# Reading a Nanobody Interface, One Substitution at a Time

The target is a DUF1499 domain-containing protein from Actinomycetes.

Target sequence: MGLFASNGTLEKSYSDDVDAVRTAITEHCREQGHHLGSVSQDQMRFEVSTKRTAMNWGTAVVLTLTPTGSGTNVVIDYDNVDGSPRALMDGRKNTKTITKFVDGLSATLHG

Starting nanobody, like the target numbered sequentially along the chain shown: QVQLVESGGGLVQPGGSLRLSCAASGSISKLFAMGWYRQAPGEQRESVASMFSDGETMYADSVKGRFTISRDNAKNTVALQMNSLKPEDTAVYYCHAIQLARGRIVQYWGQGTQVTVSS

In silico complex, binder last:
């Protein structure tokens, strides 16, 4: 059963180069307690799981970086790993979690 | 296509124990998570326990201290040891797995195995 179609894809364009974006992903995960899993050999694909609590068992996130002429494009695939018995089984919670993750990444780059 | 194969369900008296097992078969290279969900009649499916690729385990509050999830890395399987079973644990138990593939995230579900706790 696809738990209420909570998966999705977001796309963000940053004026920062790929090295700055890589650093921000790593720092954001460290600061927020997200688990940084596999990183591809070319360091353009990052697997992340968001922090887990009793109420939210996290979101699986895959970030794919592509350099552009003026910065970096990031494609963000996500899916709900929601196993919490107290959480509502809907996609809005997963969308809220991924939006917070992306906003935090942007803040790490620019804050 | 990946399939999850559950085993170990059955009928047991209150206070008894059962061990469920789940193996992933097919073309599956690495799983982000494997775990168990359950669904009782007339209720929504709920999470029971999960083991994530980073080694962390999560349990529903209702089963903490009674259930233990474990993994056999050589066989790419997970097991759920269910002790001190209660009538409220009666449900169909589903194996669940998440695979991270390039460009997508894929979830797999087993067909379910019945656990009945009754005197």

Every structure and every change in binding described here was computed, not measured.

## Trial 1: F32I

Phe32 lies in the first binding loop, CDR1, of the nanobody. In the parent, here the starting design, its ring rests against Ser49 and Ala60, on strands of the target, and against Val81 in a neighboring loop. The substitution keeps the side chain nonpolar but replaces the flat aromatic ring with the smaller, branched chain of isoleucine.

Predicted binding is weaker, and the parent stays as it is. The model gives no reliable placement for the variant, so its new contacts cannot be described. A likely reason is that isoleucine covers less of this surface than the aromatic ring does.

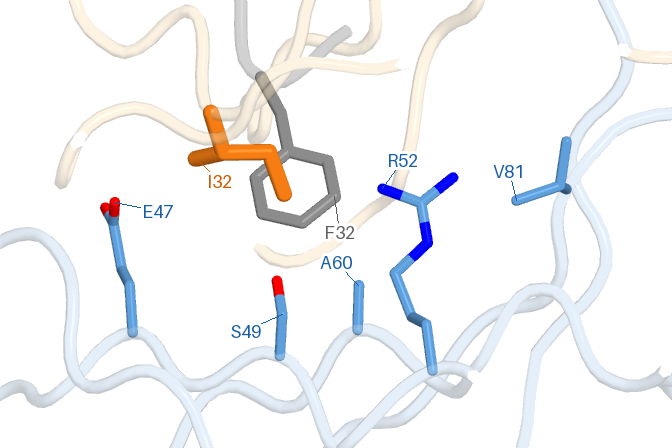
Close-up of F32I, with the old side chain in gray, the new one in orange and target residues Glu47, Ser49, Arg52, Ala60 and Val81 in blue. Each close-up shows one of several predicted models, with close polar atoms joined by dashes; the text goes by what most predictions agree on, which may be fewer bonds.

## Trial 2: D54S

Asp54 sits in CDR2. Its negative charge forms a salt bridge with the target's Arg52, a loop residue, and it also packs against the target's His35. Serine is smaller and polar, but carries no charge.

The variant is predicted to bind worse, so the parent is unchanged. No trustworthy pose emerges for Ser54. The loss probably reflects the missing negative charge, since serine cannot form a salt bridge with Arg52.

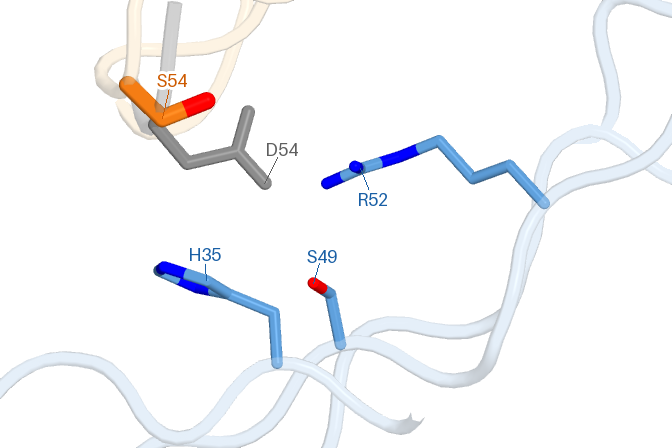
Close-up of D54S, laid onto the earlier design's pose, with target residues His35, Ser49 and Arg52.

## Trial 3: K30R and S50R

Two substitutions arrive together. Lys30, in CDR1, has no steady contact with the target in the parent. Ser50, in CDR2, packs against the target's Trp57. K30R preserves the positive charge, while S50R exchanges a small polar side chain for a long, charged one.

Predicted binding is about the same, and the parent is kept. The variant's placement is uncertain, so the contacts do not explain the result. Nor can the pair be separated: two small effects, or two opposing ones, would look alike.

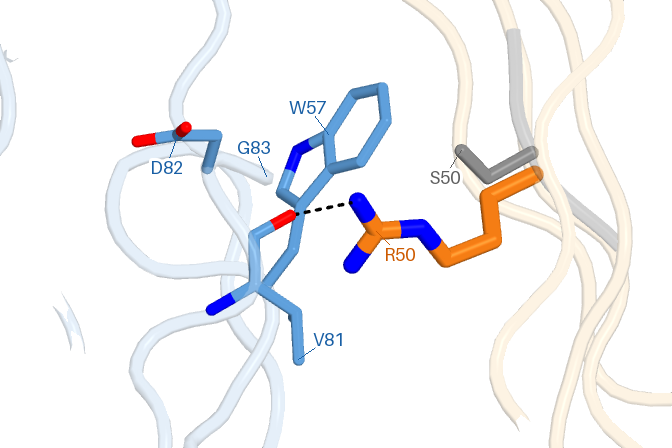
Close-up of S50R, with target residues Trp57, Val81, Asp82 and Gly83.

## Trial 4: M58L and G103R

Met58, in CDR2, packs against the target's Trp57. Gly103, in the long CDR3 loop, comes only marginally close to the target's Arg45 and Asp77. M58L swaps one nonpolar side chain for another, whereas G103R introduces a large, positively charged side chain where there was none.

This double variant is predicted to bind worse, and the parent carries on unaltered. With no dependable pose for either new residue, the contacts offer no explanation. The weaker prediction belongs to the pair, and neither substitution can be singled out.

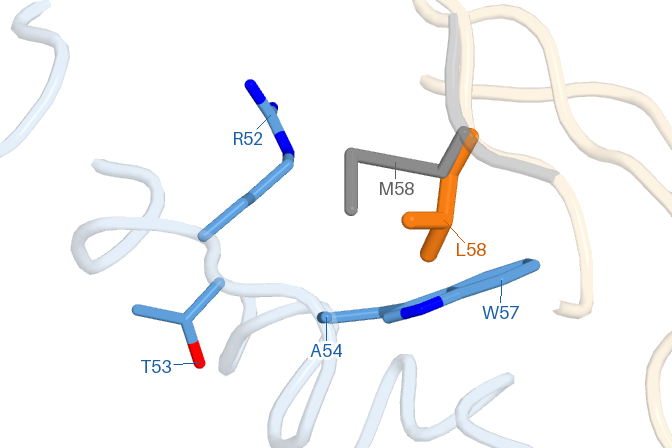
Close-up of M58L, laid onto the earlier design's pose, with target residues Arg52, Thr53, Ala54 and Trp57.

## Trial 5: D54T

This trial returns to Asp54, which in the parent still pairs with the target's Arg52 and packs against His35. Threonine, like serine, is polar and uncharged, but it has an additional methyl group.

Again, predicted binding is weaker, and the parent does not change. The model cannot place Thr54 with confidence. The outcome matches that of D54S, which suggests that the extra methyl group does not make up for the lost negative charge.

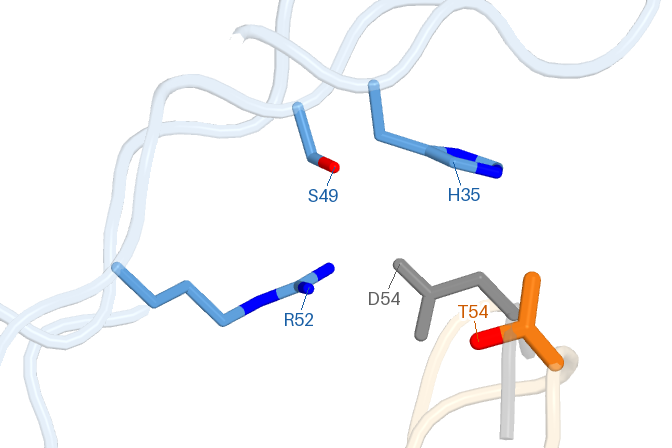
Close-up of D54T, laid onto the earlier design's pose, with target residues His35, Ser49 and Arg52.

## Trial 6: R102Q and I105V

Both substitutions fall in CDR3. Arg102 has only a slight contact with the target's Arg45. Ile105 is much more engaged, packing against Ala60, Val62, Asp77, Tyr78 and Asp79 on the target's strands. R102Q removes a positive charge; I105V trims a nonpolar side chain by one carbon.

The pair is predicted to bind worse, and the parent remains in place. No confident arrangement is available for the new side chains, so the contacts leave the result unexplained. It is also unclear which substitution matters, or whether the two matter only in combination.

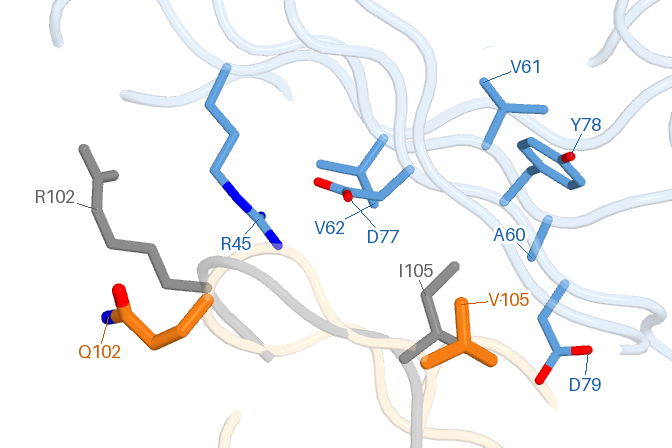
Close-up of I105V and R102Q, with target residues Arg45, Ala60, Val61, Val62, Asp77, Tyr78 and Asp79.

## Trial 7: E56R

Glu56, in CDR2, is a second acidic partner for the target's Arg52, with which it forms a salt bridge. Arginine reverses the charge at this position.

Predicted binding is weaker, and the parent is retained. The variant has no reliable pose. Charge offers a simple inference: an arginine here would tend to repel the target's Arg52, where glutamate attracts it.

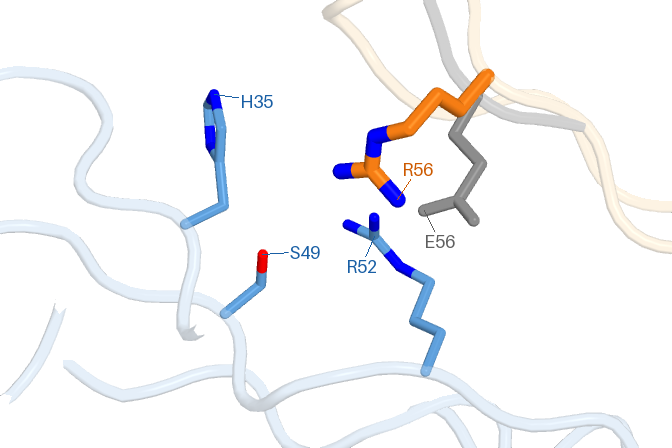
Close-up of E56R, laid onto the earlier design's pose, with target residues His35, Ser49 and Arg52.

## Trial 8: I98L and L100F

Two nonpolar residues of CDR3 change together. Ile98 packs against the target's Val81, and Leu100 against the target's Glu47. I98L only rearranges the shape of the side chain, while L100F introduces an aromatic ring.

The double variant is predicted to bind better and becomes the new parent. The whole pose shifts. Leu98 now packs against Ala60, and Phe100 reaches Ala60 and Val62 as well as Glu47. Elsewhere, Phe32 gains His35 and Gly37 but loses Ala60, Tyr37 of the nanobody gains Val81, and Ser50 and Phe52 lose their contacts with Trp57 and Val81 respectively. The larger ring at position 100 may cover more nonpolar surface, though the gain belongs to the pair.

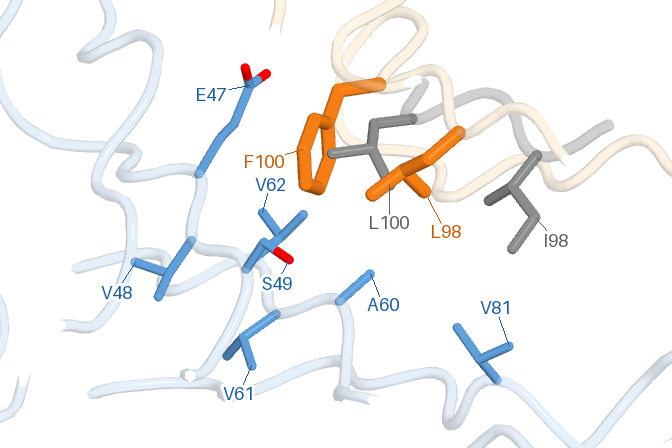
Close-up of L100F and I98L, with target residues Glu47, Val48, Ser49, Ala60, Val61, Val62 and Val81.

## Trial 9: Q107R

Gln107, near the end of CDR3, hydrogen-bonds to the target's Asp79 and to the backbone of Asn80, and packs against Val81. Arginine is longer and brings a positive charge.

Predicted binding is much stronger, and Q107R enters the parent. Arg107 forms a salt bridge with Asp79 and keeps the hydrogen bond to the backbone of Asn80. The pose shifts again: Lys30 now hydrogen-bonds to the target's Ser38 and forms a salt bridge with Glu47, while Phe32 exchanges His35 and Gly37 for Thr59, and Tyr37 loses Val81. The likely reason is the new pairing of opposite charges at Asp79, perhaps helped by the shift.

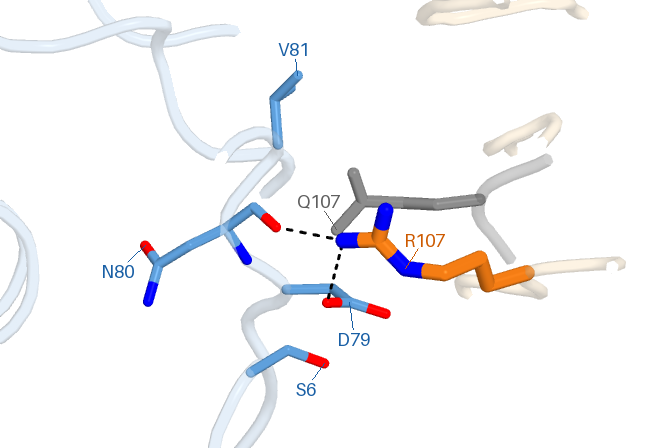
Close-up of Q107R, with target residues Ser6, Asp79, Asn80 and Val81.

## Trial 10: D54Y

Asp54 changes once more, now in a parent where its listed contact is the salt bridge with the target's Arg52. Tyrosine is large and aromatic and can still form hydrogen bonds, but it is not negatively charged.

The variant is predicted to bind worse, so it is not carried forward. This time the new contacts are visible: Tyr54 packs against His35 and Arg52 and hydrogen-bonds to Ser49 and Arg52. Meanwhile, Lys30 loses its hydrogen bond to Ser38, Phe32 its contact with Thr59, and the nanobody's Ala33 its contact with Val81. Even with more contacts of its own, tyrosine seems not to replace the charge of aspartate.

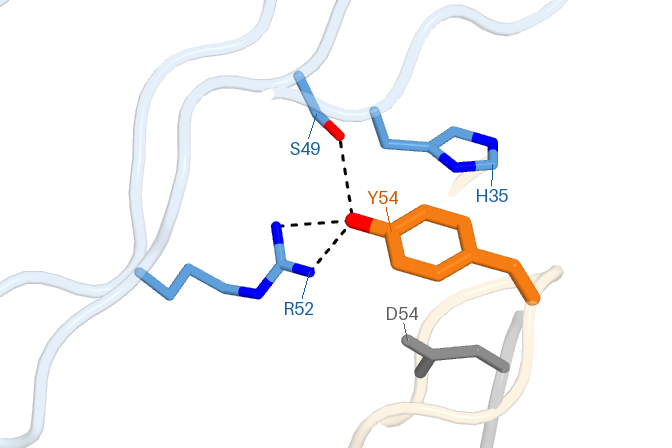
Close-up of D54Y, with target residues His35, Ser49 and Arg52.

## Trial 11: M58K

In the current parent, Met58 packs against both Arg52 and Trp57 of the target. Lysine is also long and flexible, but ends in a positive charge.

Predicted binding is essentially unchanged, and the parent keeps its methionine. Lys58 maintains both packing contacts and adds a hydrogen bond to the backbone of Thr53, while Glu56 gains packing against Arg52. One possible reading is that the added hydrogen bond is offset by placing a positive charge close to Arg52.

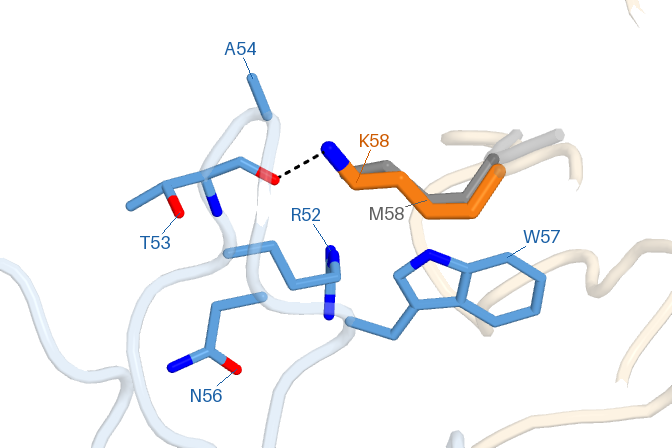
Close-up of M58K, with target residues Arg52, Thr53, Ala54, Asn56 and Trp57.

## Trial 12: K30S

Since the shift that came with Q107R, Lys30 has a hydrogen bond to the target's Ser38 and a salt bridge with Glu47. Serine is too short and lacks the charge to reproduce that pairing.

Even so, the variant is predicted to bind about as well as the parent, which is left alone. Ser30 has no steady contact with the target. Phe32, Ala33 and Phe52 lose contacts with Thr59, Val81 and Trp57, while Glu56 gains packing on Arg52 and Met58 on Thr53. The salt bridge at position 30 apparently adds little to the prediction.

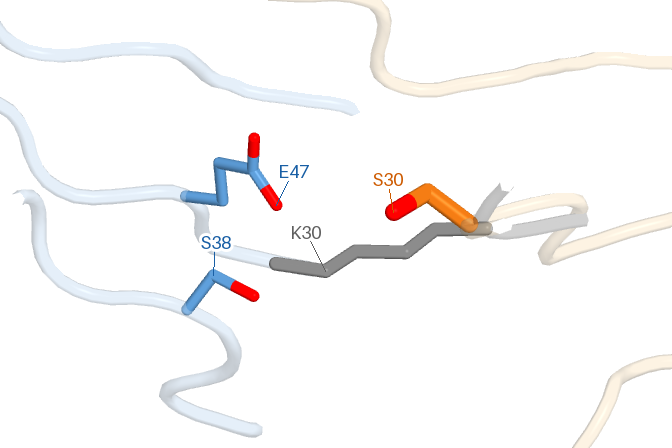
Close-up of K30S, with target residues Ser38 and Glu47.

## Trial 13: I105V

I105V now appears alone, in a different parent from that of its first appearance. Ile105 packs against Ala60, Val61, Val62, Asp77, Tyr78 and Asp79 of the target.

The variant is predicted to bind better and becomes the parent. Val105 still packs against Ala60, Val61, Tyr78 and Asp79, and its backbone now hydrogen-bonds to Asp77. Lys30 gains packing on Glu47, and Arg102 packs against the target's Arg45 despite their like charges; Phe32 loses Thr59 and Val81, and Ala33 loses Val81. Valine may simply be large enough to keep this nonpolar contact. The earlier, weaker result came with R102Q and in another parent, so the two trials do not conflict.

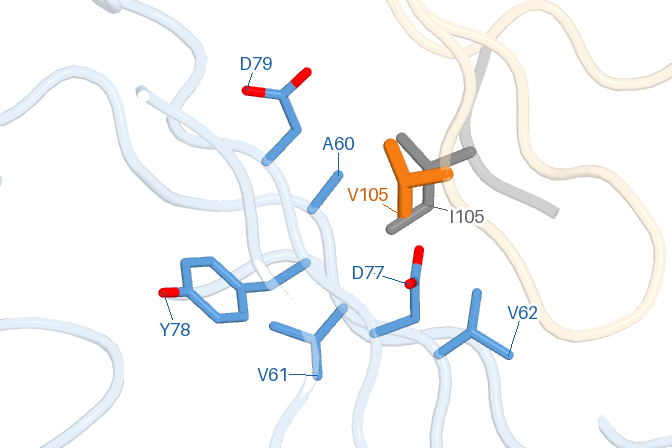
Close-up of I105V, with target residues Ala60, Val61, Val62, Asp77, Tyr78 and Asp79.

## Trial 14: R102N

Arg102 of the nanobody packs against the target's Arg45, placing two positive charges near each other. Asparagine is shorter and neutral.

The prediction hardly moves, and the parent keeps its arginine. Asn102 has only a faint contact with Arg45. Relief from the like charges and the loss of packing may roughly cancel.

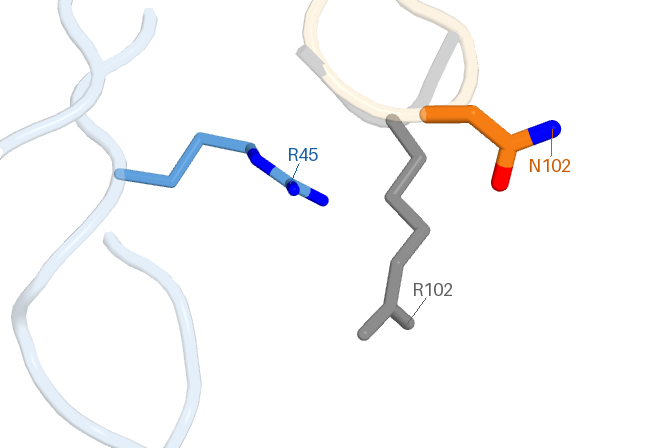
Close-up of R102N, with target residue Arg45.

## Trial 15: F100R

Phe100, in CDR3, packs against Glu47, Ala60 and Val62 of the target. Arginine is similarly large, but charged rather than aromatic.

Predicted binding is far weaker, and the parent stands. The model finds no convincing pose for the variant. A charged side chain is probably a poor match for the nonpolar surface of Ala60 and Val62, even with the acidic Glu47 nearby.

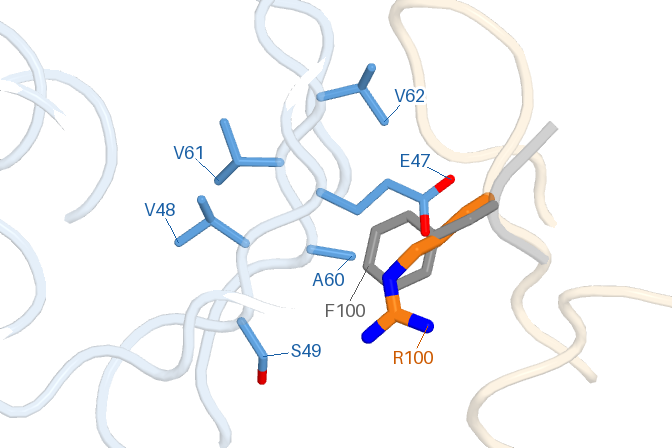
Close-up of F100R, laid onto the earlier design's pose, with target residues Glu47, Val48, Ser49, Ala60, Val61 and Val62.

## Trial 16: E56Y

Glu56 still forms its salt bridge with the target's Arg52. Tyrosine replaces the acid with a bulky, neutral aromatic side chain.

The variant is predicted to bind far worse, and the parent is not altered. Tyr56 packs against Arg52, but the salt bridge is gone. The nanobody's own Arg45 gains contact with Pro85 and Trp109 with Gly83, while Lys30 loses packing on Glu47, Ser47 its hydrogen bond to Asp82, and Leu98 its contact with Asp79. As with E56R, losing the negative charge opposite Arg52 is the likeliest reason.

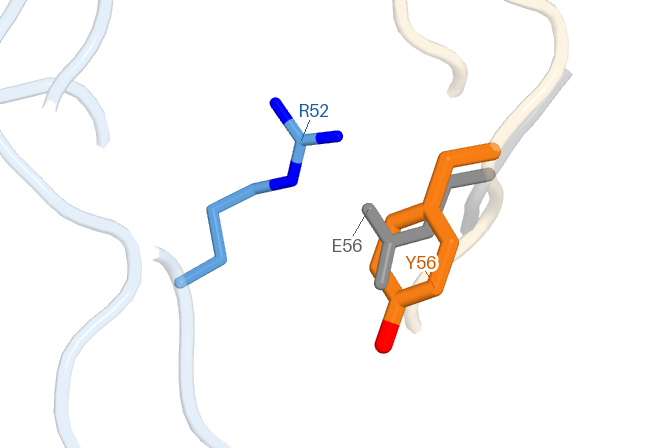
Close-up of E56Y, with target residue Arg52.

## The Final Design

The best design is the parent left after Trial 16. It carries I98L, L100F, I105V and Q107R, and is predicted to bind far better than the starting nanobody.

Final sequence: QVQLVESGGGLVQPGGSLRLSCAASGSISKLFAMGWYRQAPGEQRESVASMFSDGETMYADSVKGRFTISRDNAKNTVALQMNSLKPEDTAVYYCHALQFARGRVVRYWGQGTQVTVSS

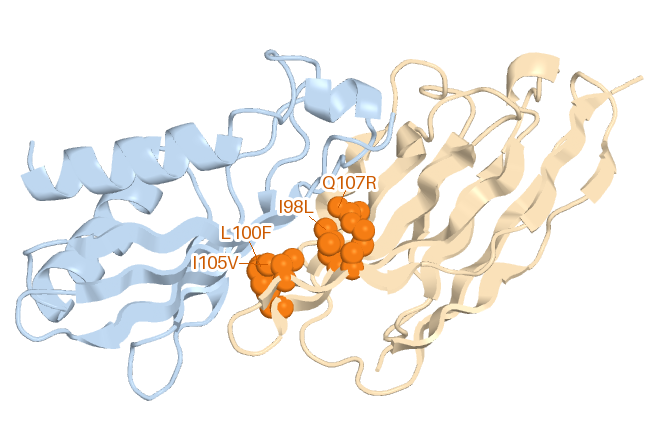
The whole final complex, with the target in pale blue, the nanobody in pale orange and the side chains that differ from the start as orange spheres.

## What This Target Wants from a Binder

The predictions favor negative charge opposite the target's Arg52. Aspartate at position 54 and glutamate at position 56 both supply it, and every neutral or positive replacement tried there is predicted to bind worse. Packing or hydrogen bonding by a tyrosine does not make up the difference.

They also favor a nonpolar CDR3 surface against the target's strands. Position 100 suits phenylalanine and should not be given arginine; whether phenylalanine itself surpasses leucine is less certain, because it arrived with I98L. Valine at position 105 is favored over isoleucine in the later parent. At position 32, phenylalanine is preferred to isoleucine, the only alternative tried.

At position 107, a positive side chain that can pair with Asp79 accompanies the largest predicted gain. Positive charge is therefore useful beside the target's acidic Asp79, but best avoided at positions 54 and 56, which face Arg52.

Positions 30, 58 and 102 look more tolerant: K30S, M58K and R102N each leave the prediction about level. The effects of changes at positions 50, 98 and 103 remain unresolved, since each was tried only alongside another substitution.